Interviewer: The target is a bacterial resolvase/invertase-type recombinase catalytic domain-containing protein: MNIGYARVSTSGQDLELQRQLLTQSGCARIFEEKISGAKMERPELMRLLDHLRPGDVVVVSRLDRLARSTIDLLSIAEQLNRLGAGLQSLSEPWLSFSEDDRTI

The starting antibody Fv is: VH: QVQLQESGPGLVAPSQSLSITCTVSGFSLTRYDVNWVRQPPGKGLEWLGMILYNGQLYYNSALKSRLSISKDNSKSQVFLKMNSLHTDDTARYYCARLKFLAFDYWGQGTTVTVSS VL: DIVLTQSPASLSASVGETVTITCRASGNVRGLLAWYQQKQGKSPQLLVYYADILADGVPSRFSGSGSGTQYSLKINSLQPDDFGSYYCQHLAESPLTFGGGTKLEIK

Here is the predicted structure of the unmutated complex.
């Protein structure tokens, strides 16, 4: 199942664009946040991760929607791997990994 | 373990075509992207193109009209073809695996000399 | 296309010195930048990815930094094995271009 994640810091217009792109890519469900990318806590991202099942693919419009810090990105990627989930970036398709990839 | 190995013709005449095969082992072409990079003697690295795990293709815009990348997942092989060779296409040609955020494994490269 | 400009093009240094190599991008690469080391006659090897993450097995005297359009590779306490060429590469958009390289030579 494709599960989308969208995030903006201040503007709702960018959130609507992300929502449209994620819907067009076939996401069955989209989790959304309006918080600064520098903020450590991400309640909707945490809810998304809690609902993942093996074979799910997390989809973002750009990789920096998911993480801006190195530690944050690696932690999220490792957790996706442990859950048997994949990651897809719509703007950087070559930065994606499948749910079957066991090494990051 | 993860290995990539390039095999090419060595010497090719100008105006002819170049074909190089990248044979991979230790990973599946259905899970990883493969990139082509070349390096002329004494010069830097030039990205040529890539084929994604799902078959999607990207090419260096300056070379796109002359390049073709394909693969055979079942044979663990990726192919590079370049048409209309010039002497400045003389280079060492590498294939490399893209894993998430970087090229983590490279082949040893194969030297192709374009000369009459 | 995003152009990566490395500085310096060549550098002479002694064992034990600290050196810094820079990579400037013509557009924002959002930290999607890798560094490679290439020793004479060998294939490139990954050193750093995502601007500042060391690849497995890379000594901690190497460090990457930067954001936006400005990135650096720092090598503390140079060892004899560190001499060779260094390349940055961005992965922010196609083509995934390399910098022009920096040749690091023993003084």
């Amino acid at each position: 199942m494709n599960i989308g994640y969208a995030r903006v810091s201040t503007s709702g217009q960018d959130l609507e664009l992300q929502r449209q792109l994620l819907t067009q890519s076939g996401c069955a469900r989209i989790f959304e946040e309006k918080i600064s990318g520098a903020k450590m806590e991400r309640p909707e991202l945490m809810r998304l991760l809690d609902h993942l099942r093996p074979g799910d693919v997390v989809v973002v419009s750009r990789l920096d929607r998911l993480a801006r810090s190195t530690i944050d990105l690696l932690s999220i990627a490792e957790q996706l791997n442990r859950l048997g989930a994949g990651l897809q970036s719509l703007s950087e398709p070559w930065l994606s990994f499948s749910e079957d990839d066991r090494t990051i | 373990q993860v290995q990539l190995q390039e095999s090419g013709p060595g010497l090719v005449a100008p105006s002819q075509s170049l074909s190089i095969t990248c044979t991979v082992s230790g990973f599946s072409l259905t899970r990883y992207d493969v990139n082509w990079v070349r390096q002329p003697p004494g010069k830097g690295l030039e990205w040529l193109g890539m084929i994604l795990y799902n078959g999607q293709l990207y090419y260096n815009s300056a070379l796109k009209s002359r390049l073709s990348i394909s693969k055979d997942n079942s044979k663990s092989q990726v192919f590079l073809k370049m048409n209309s060779l010039h002497t400045d296409d003389t280079a060492r040609y590498y294939c490399a695996r893209l894993k998430f955020l970087a090229f983590d494994y490279w082949g040893q490269g194969t030297t192709v000399t374009v000369s009459s | 296309d995003i152009v990566l400009t490395q500085s310096p093009a060549s550098l002479s240094a002694s064992v034990g010195e600290t050196v810094t190599i820079t990579c400037r991008a013509s557009g924002n690469v959002r930290g999607l930048l890798a560094w490679y080391q290439q020793k004479q006659g060998k294939s490139p090897q990954l050193l750093v990815y995502y601007a500042d993450i060391l690849a497995d097995g890379v000594p901690s005297r190497f460090s990457g930094s930067g954001s936006g359009t400005q990135y650096s590779l720092k090598i503390n306490s140079l060892q004899p094995d560190d001499f060779g060429s260094y390349y940055c590469q961005h992965l922010a958009e196609s083509p995934l271009t390399f910098g022009g390289g920096t040749k690091l030579e023993i003084k």

Designer: The structures and the effect of each edit are computed predictions, not measurements.

Interviewer: Numbering sequentially along the heavy chain (HC) and light chain (LC), what does HC L101I in CDR-H3 do?

Designer: It is expected to hurt. Leucine rests against target L73 and L95, whereas isoleucine keeps only L95. Branching closer to the backbone may stop it from spanning both. The starting design remains the current lead.

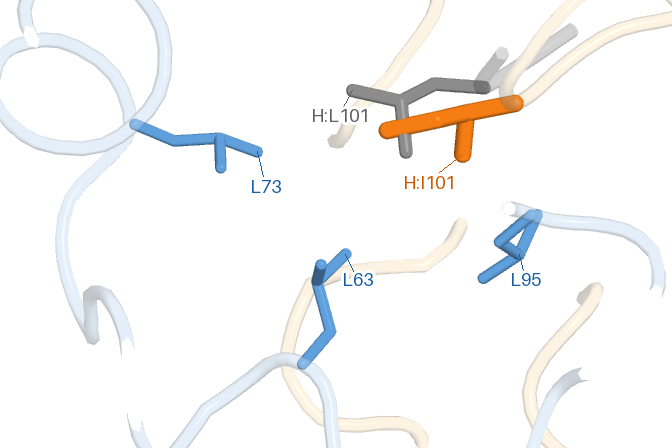
HC L101I with target L63, L73 and L95, showing the old side chain in gray, the new one in orange and target residues in blue. Only one of the repeated predictions is pictured each time, with dashes for its possible hydrogen bonds; the text follows the consensus of the predictions, so the two can differ.

Interviewer: What about LC R30W, in CDR-L1?

Designer: That is also expected to hurt. Arginine forms a salt bridge with target E92, despite lying near the positive target R62. Tryptophan cannot be placed reliably, so its contacts are unknown, but losing the charge pair is a plausible cost.

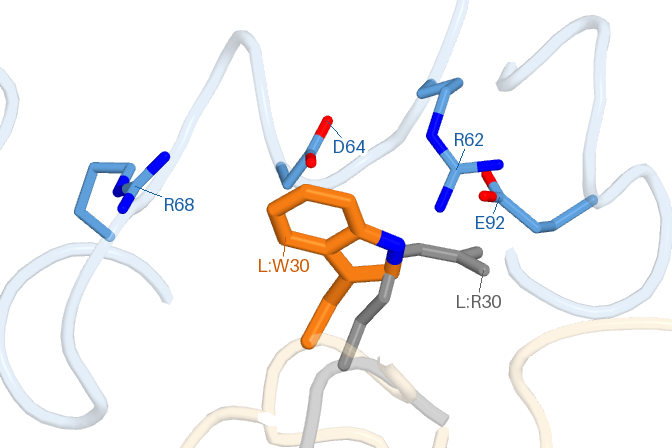
LC R30W with target R62, D64, R68 and E92.

Interviewer: How does a mutant with HC Y32R in CDR-H1 and LC E93R in CDR-L3 fare?

Designer: Little change is expected, so neither edit stays. HC 32 trades hydrogen bonds to target D101 and T103 for a salt bridge with D101, and HC R31 gains one with target D100. LC 93 only grazes target W94 either way. The gains and losses may cancel.

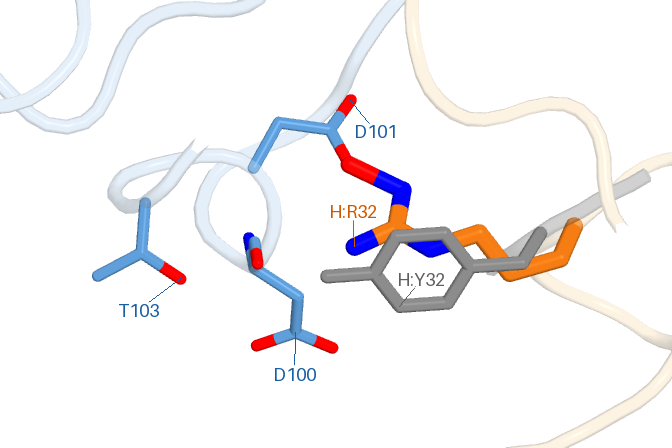
HC Y32R with target D100, D101 and T103.

Interviewer: And LC I53L, in CDR-L2?

Designer: It looks neutral. Both isomers lie against T70 and L74 on a target helix, which seems to accept either shape. The current lead keeps isoleucine.

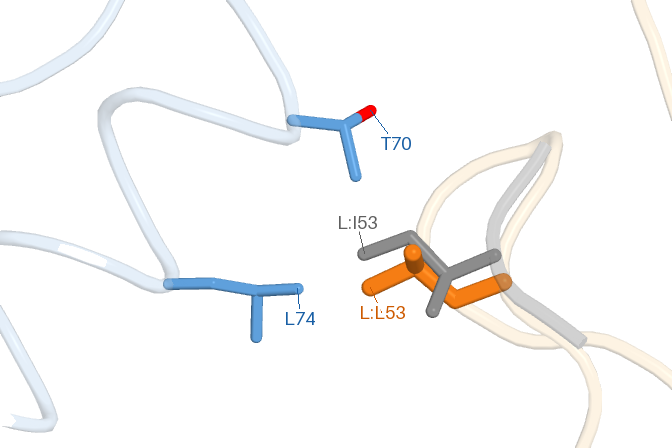
LC I53L with target T70 and L74.

Interviewer: What happens with HC Y53R, in CDR-H2?

Designer: This edit is expected to help, and the mutant becomes the current lead. Tyrosine has no consistent partner, while arginine hydrogen-bonds to the backbone of target S96 and forms a salt bridge with target D101. HC R31 also pairs with target D100. These links to an acidic loop apparently outweigh the contacts lost between HC F100 and target L73, HC L101 and target L95, and LC D52 and target T70.

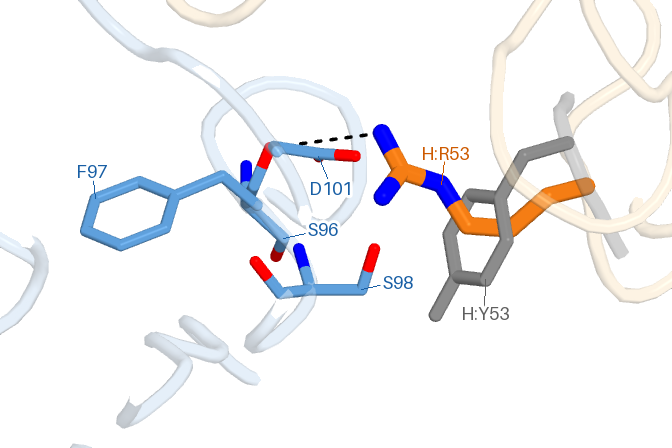
HC Y53R with target S96, F97, S98 and D101.

Interviewer: Suppose HC L52Y in CDR-H2 comes together with LC L32S in CDR-L1?

Designer: The pair is expected to hurt badly and is dropped. HC L52 sits against target P93 and W94, and LC L32 against target L95. Neither replacement has a dependable modelled position. Tyrosine might crowd its site, and serine might leave a hydrophobic surface uncovered, but their effects cannot be separated.

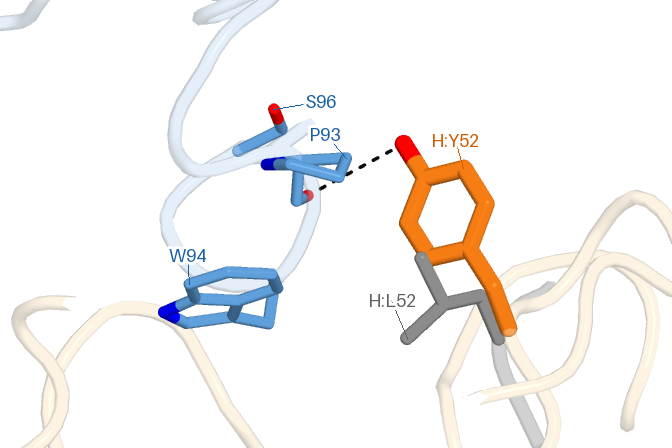
HC L52Y with target P93, W94 and S96.

Interviewer: What does HC Q56E do in CDR-H2?

Designer: It is expected to make no real difference, so glutamine stays. Either side chain just brushes target P93, and the added charge finds no partner.

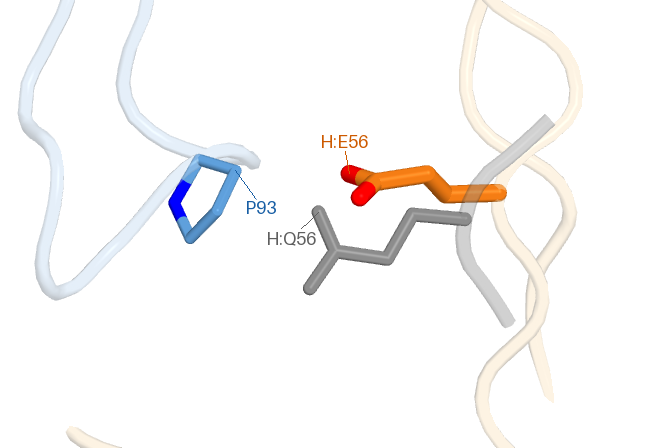
HC Q56E with target P93.

Interviewer: And LC L96A, in CDR-L3?

Designer: Shortening that side chain is expected to hurt. Leucine presses against target W94, and alanine makes no lasting contact. LC L91 picks up some packing against W94, apparently too little to compensate, so LC L96 is retained.

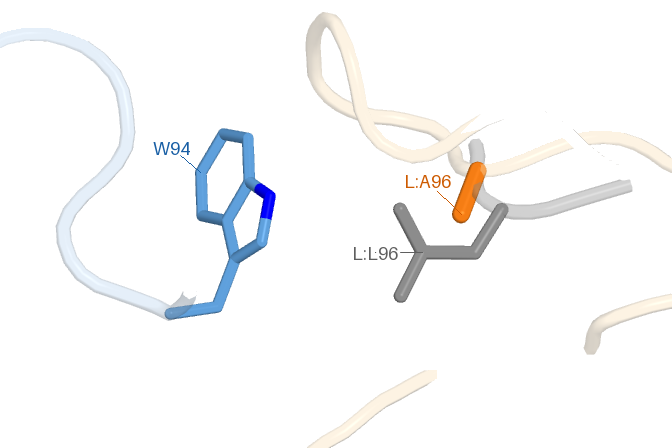
LC L96A with target W94.

Interviewer: How about HC R31I, in CDR-H1?

Designer: It is expected to help and joins the current lead. Isoleucine gives up the salt bridge with target D100 but still lies against that residue. Meanwhile, HC R53 exchanges its hydrogen bond to the target S96 backbone for one to the side chain and meets target S98, and HC K99 gains a hydrogen bond to target T103. The benefit may come from these other residues settling better.

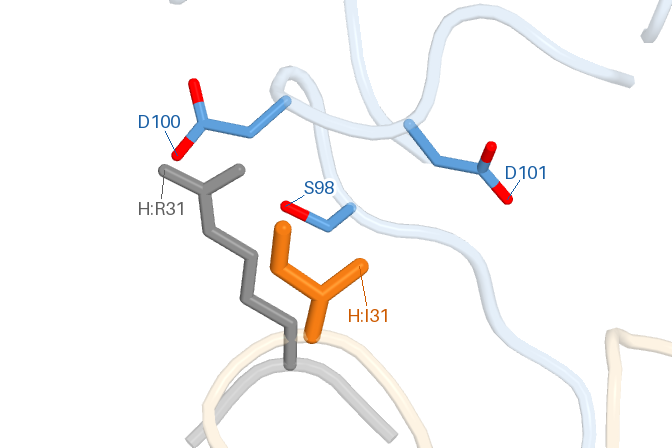
HC R31I with target S98, D100 and D101.

Interviewer: In the same loop, what about HC L29V?

Designer: No appreciable effect is expected. Neither residue engages the target consistently, and the current lead is unchanged.

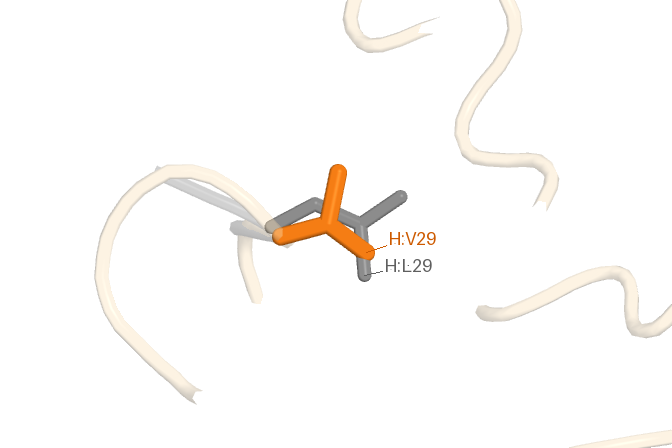
HC L29V, with no target residue near enough to be drawn.

Interviewer: What if HC R53Y restores the original tyrosine?

Designer: The reversal is expected to hurt, so arginine stays. Its hydrogen bond to target S96 and packing against S98 disappear, with nothing steady from tyrosine in return. HC F100 also loses contact with target S96. LC D52 regains its hydrogen bond to target T70, which seems insufficient.

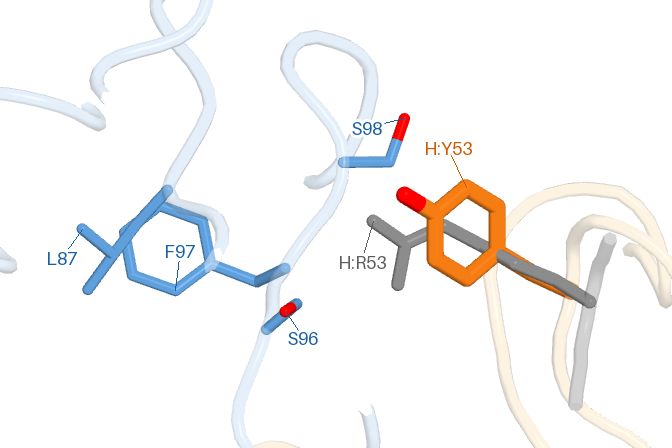
HC R53Y with target L87, S96, F97 and S98.

Interviewer: And HC R53K combined with HC Q56E?

Designer: That mutant is predicted to be about level with the current lead and is not adopted. Lysine keeps the hydrogen bond to target S96, though not the contact with S98, while HC 56 still skims target P93. This suggests that either long, positive hydrogen-bond donor can serve at HC 53.

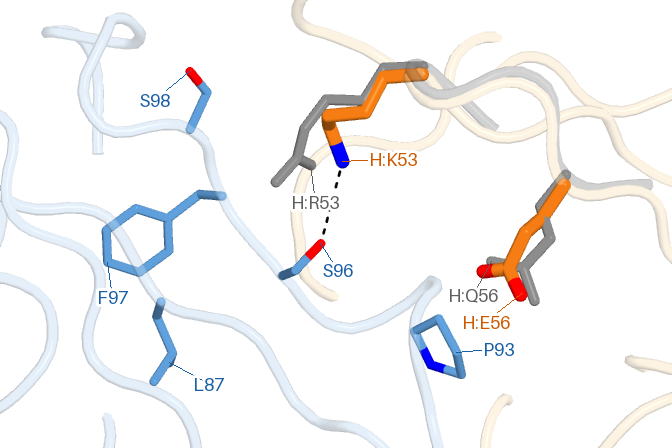
HC R53K and HC Q56E with target L87, P93, S96, F97 and S98.

Interviewer: What comes of HC M50V, in CDR-H2?

Designer: It is expected neither to help nor to hurt, and methionine stays. Valine loses methionine's packing against target W94. The contacts do not explain why this loss is tolerated when the one at LC 96 is not.

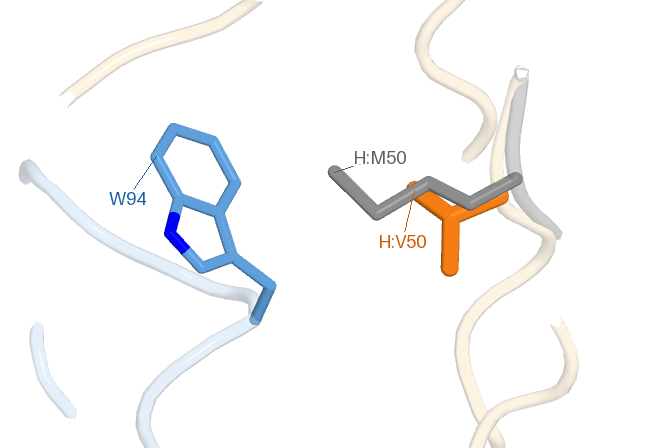
HC M50V with target W94.

Interviewer: What about HC Q56E together with LC I53T?

Designer: Together they are expected to help, and both enter the current lead. HC 56 remains at the fringe of target P93. At LC 53, the smaller, more polar threonine keeps target L74 and lets go of T70, which does not obviously explain a gain. HC Q56E is neutral in an earlier lead, hinting that threonine matters, but no mutant tests LC I53T alone.

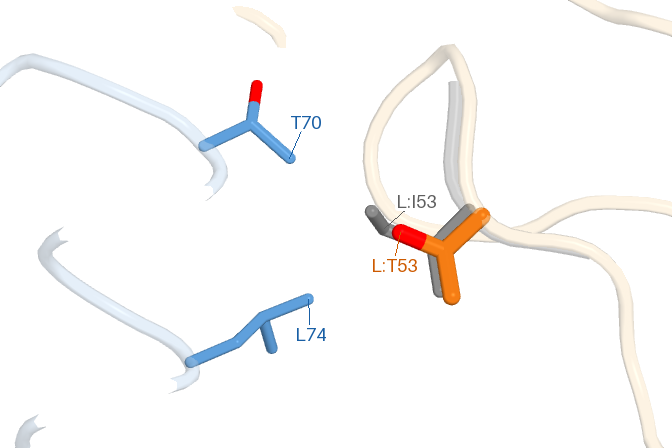
LC I53T with target T70 and L74.

Interviewer: How does HC I31R play out in this background?

Designer: Returning to arginine is expected to hurt. It restores the salt bridge with target D100 but gives up isoleucine's packing against D100 and D101. HC Y32 also loses its hydrogen bond to target T103, and HC R53 its contact with target S98. Fit along this loop seems to matter more than the extra charge pair, and isoleucine stays.

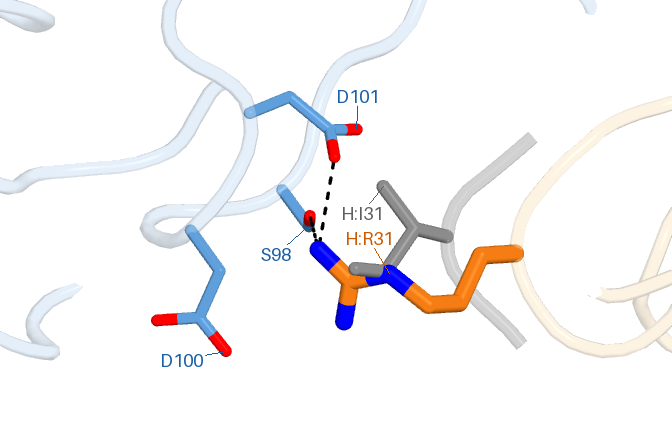
HC I31R with target S98, D100 and D101.

Interviewer: What about pairing HC D33Y in CDR-H1 with HC L101I?

Designer: This mutant is expected to hurt a great deal and is set aside. Tyrosine packs against target W94, which aspartate only grazes. HC 101 goes from glancing contacts with target L74 and L95 to packing against L95, and HC F100 loses target S96. These contacts hardly account for so large a drop. HC L101I is unfavorable alone in the starting design, but its share here is unknown.

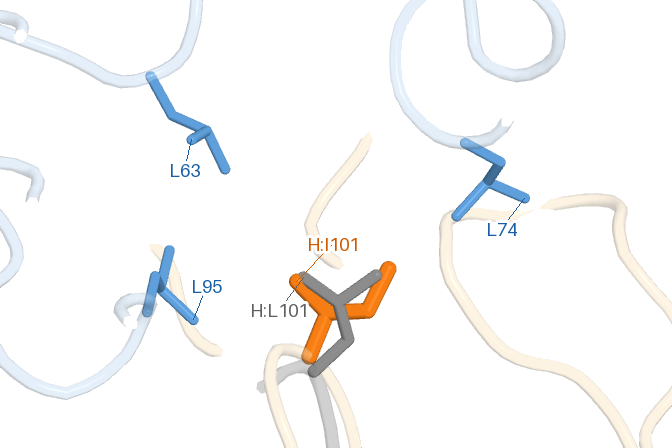
HC L101I with target L63, L74 and L95.

Interviewer: And HC R53Y, applied to the current lead?

Designer: Again it is expected to hurt. Arginine here hydrogen-bonds to target S96 and lies along F97 and S98, while tyrosine holds none of them. HC F100 also loses target S96 again, supporting the idea that arginine helps seat this loop.

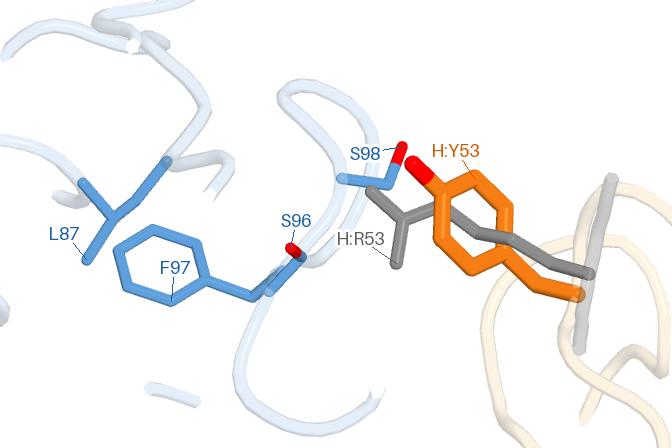
HC R53Y with target L87, S96, F97 and S98.

Interviewer: What does LC L32V do, in CDR-L1?

Designer: The prediction is essentially unchanged, so leucine stays. Valine still meets target L95, although LC L91 no longer does. A smaller hydrophobic side chain appears adequate here.

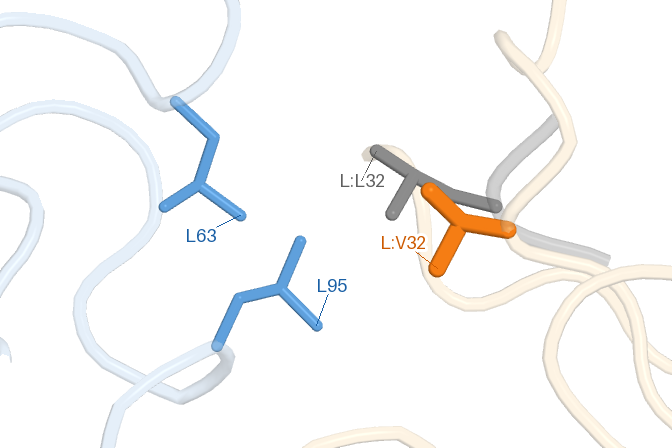
LC L32V with target L63 and L95.

Interviewer: Which design is best overall?

Designer: The one carrying HC R31I, HC Y53R, HC Q56E and LC I53T. It is predicted to bind far better than the start, with a confidently modelled interface: VH: QVQLQESGPGLVAPSQSLSITCTVSGFSLTIYDVNWVRQPPGKGLEWLGMILRNGELYYNSALKSRLSISKDNSKSQVFLKMNSLHTDDTARYYCARLKFLAFDYWGQGTTVTVSS VL: DIVLTQSPASLSASVGETVTITCRASGNVRGLLAWYQQKQGKSPQLLVYYADTLADGVPSRFSGSGSGTQYSLKINSLQPDDFGSYYCQHLAESPLTFGGGTKLEIK

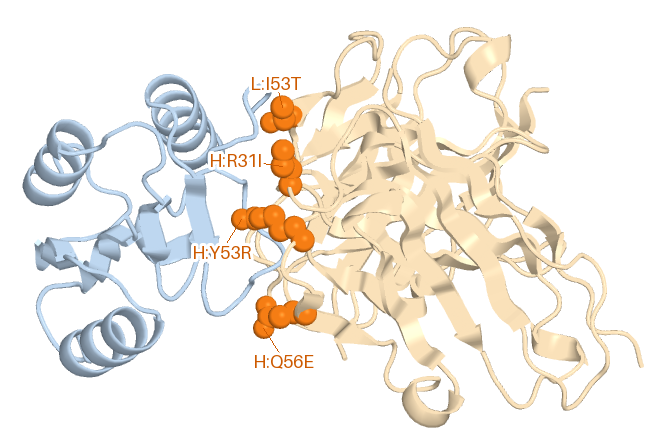
The final complex, with the target in pale blue, the binder in pale orange and side chains that differ from the start as orange spheres.

Interviewer: So what does this target want from a binder?

Designer: The predictions favor hydrophobic cover for target W94 and L95. HC M50, L52, Y58 and L98 surround W94 along with LC L96, while LC L32 and L91 meet L95, and LC L91 adds a backbone hydrogen bond with W94. The aromatic HC F100 reaches target L73, A77, L87 and F97, and LC Y50 covers the helix at target T70, L73 and L74, though no edit tests either.

Along the target loop from S96 to T103, they favor a long, positive donor at HC 53 and isoleucine over arginine at HC 31, with hydrogen bonds from HC Y32 and K99. An acidic loop does not reward every added positive charge. LC T53 and HC E56 are favored as a pair.

They argue against tyrosine at HC 53, isoleucine at HC 101, alanine at LC 96 and tryptophan in place of LC R30, which pairs with target E92. Most strongly, they disfavor combining HC L52Y with LC L32S, or HC D33Y with HC L101I.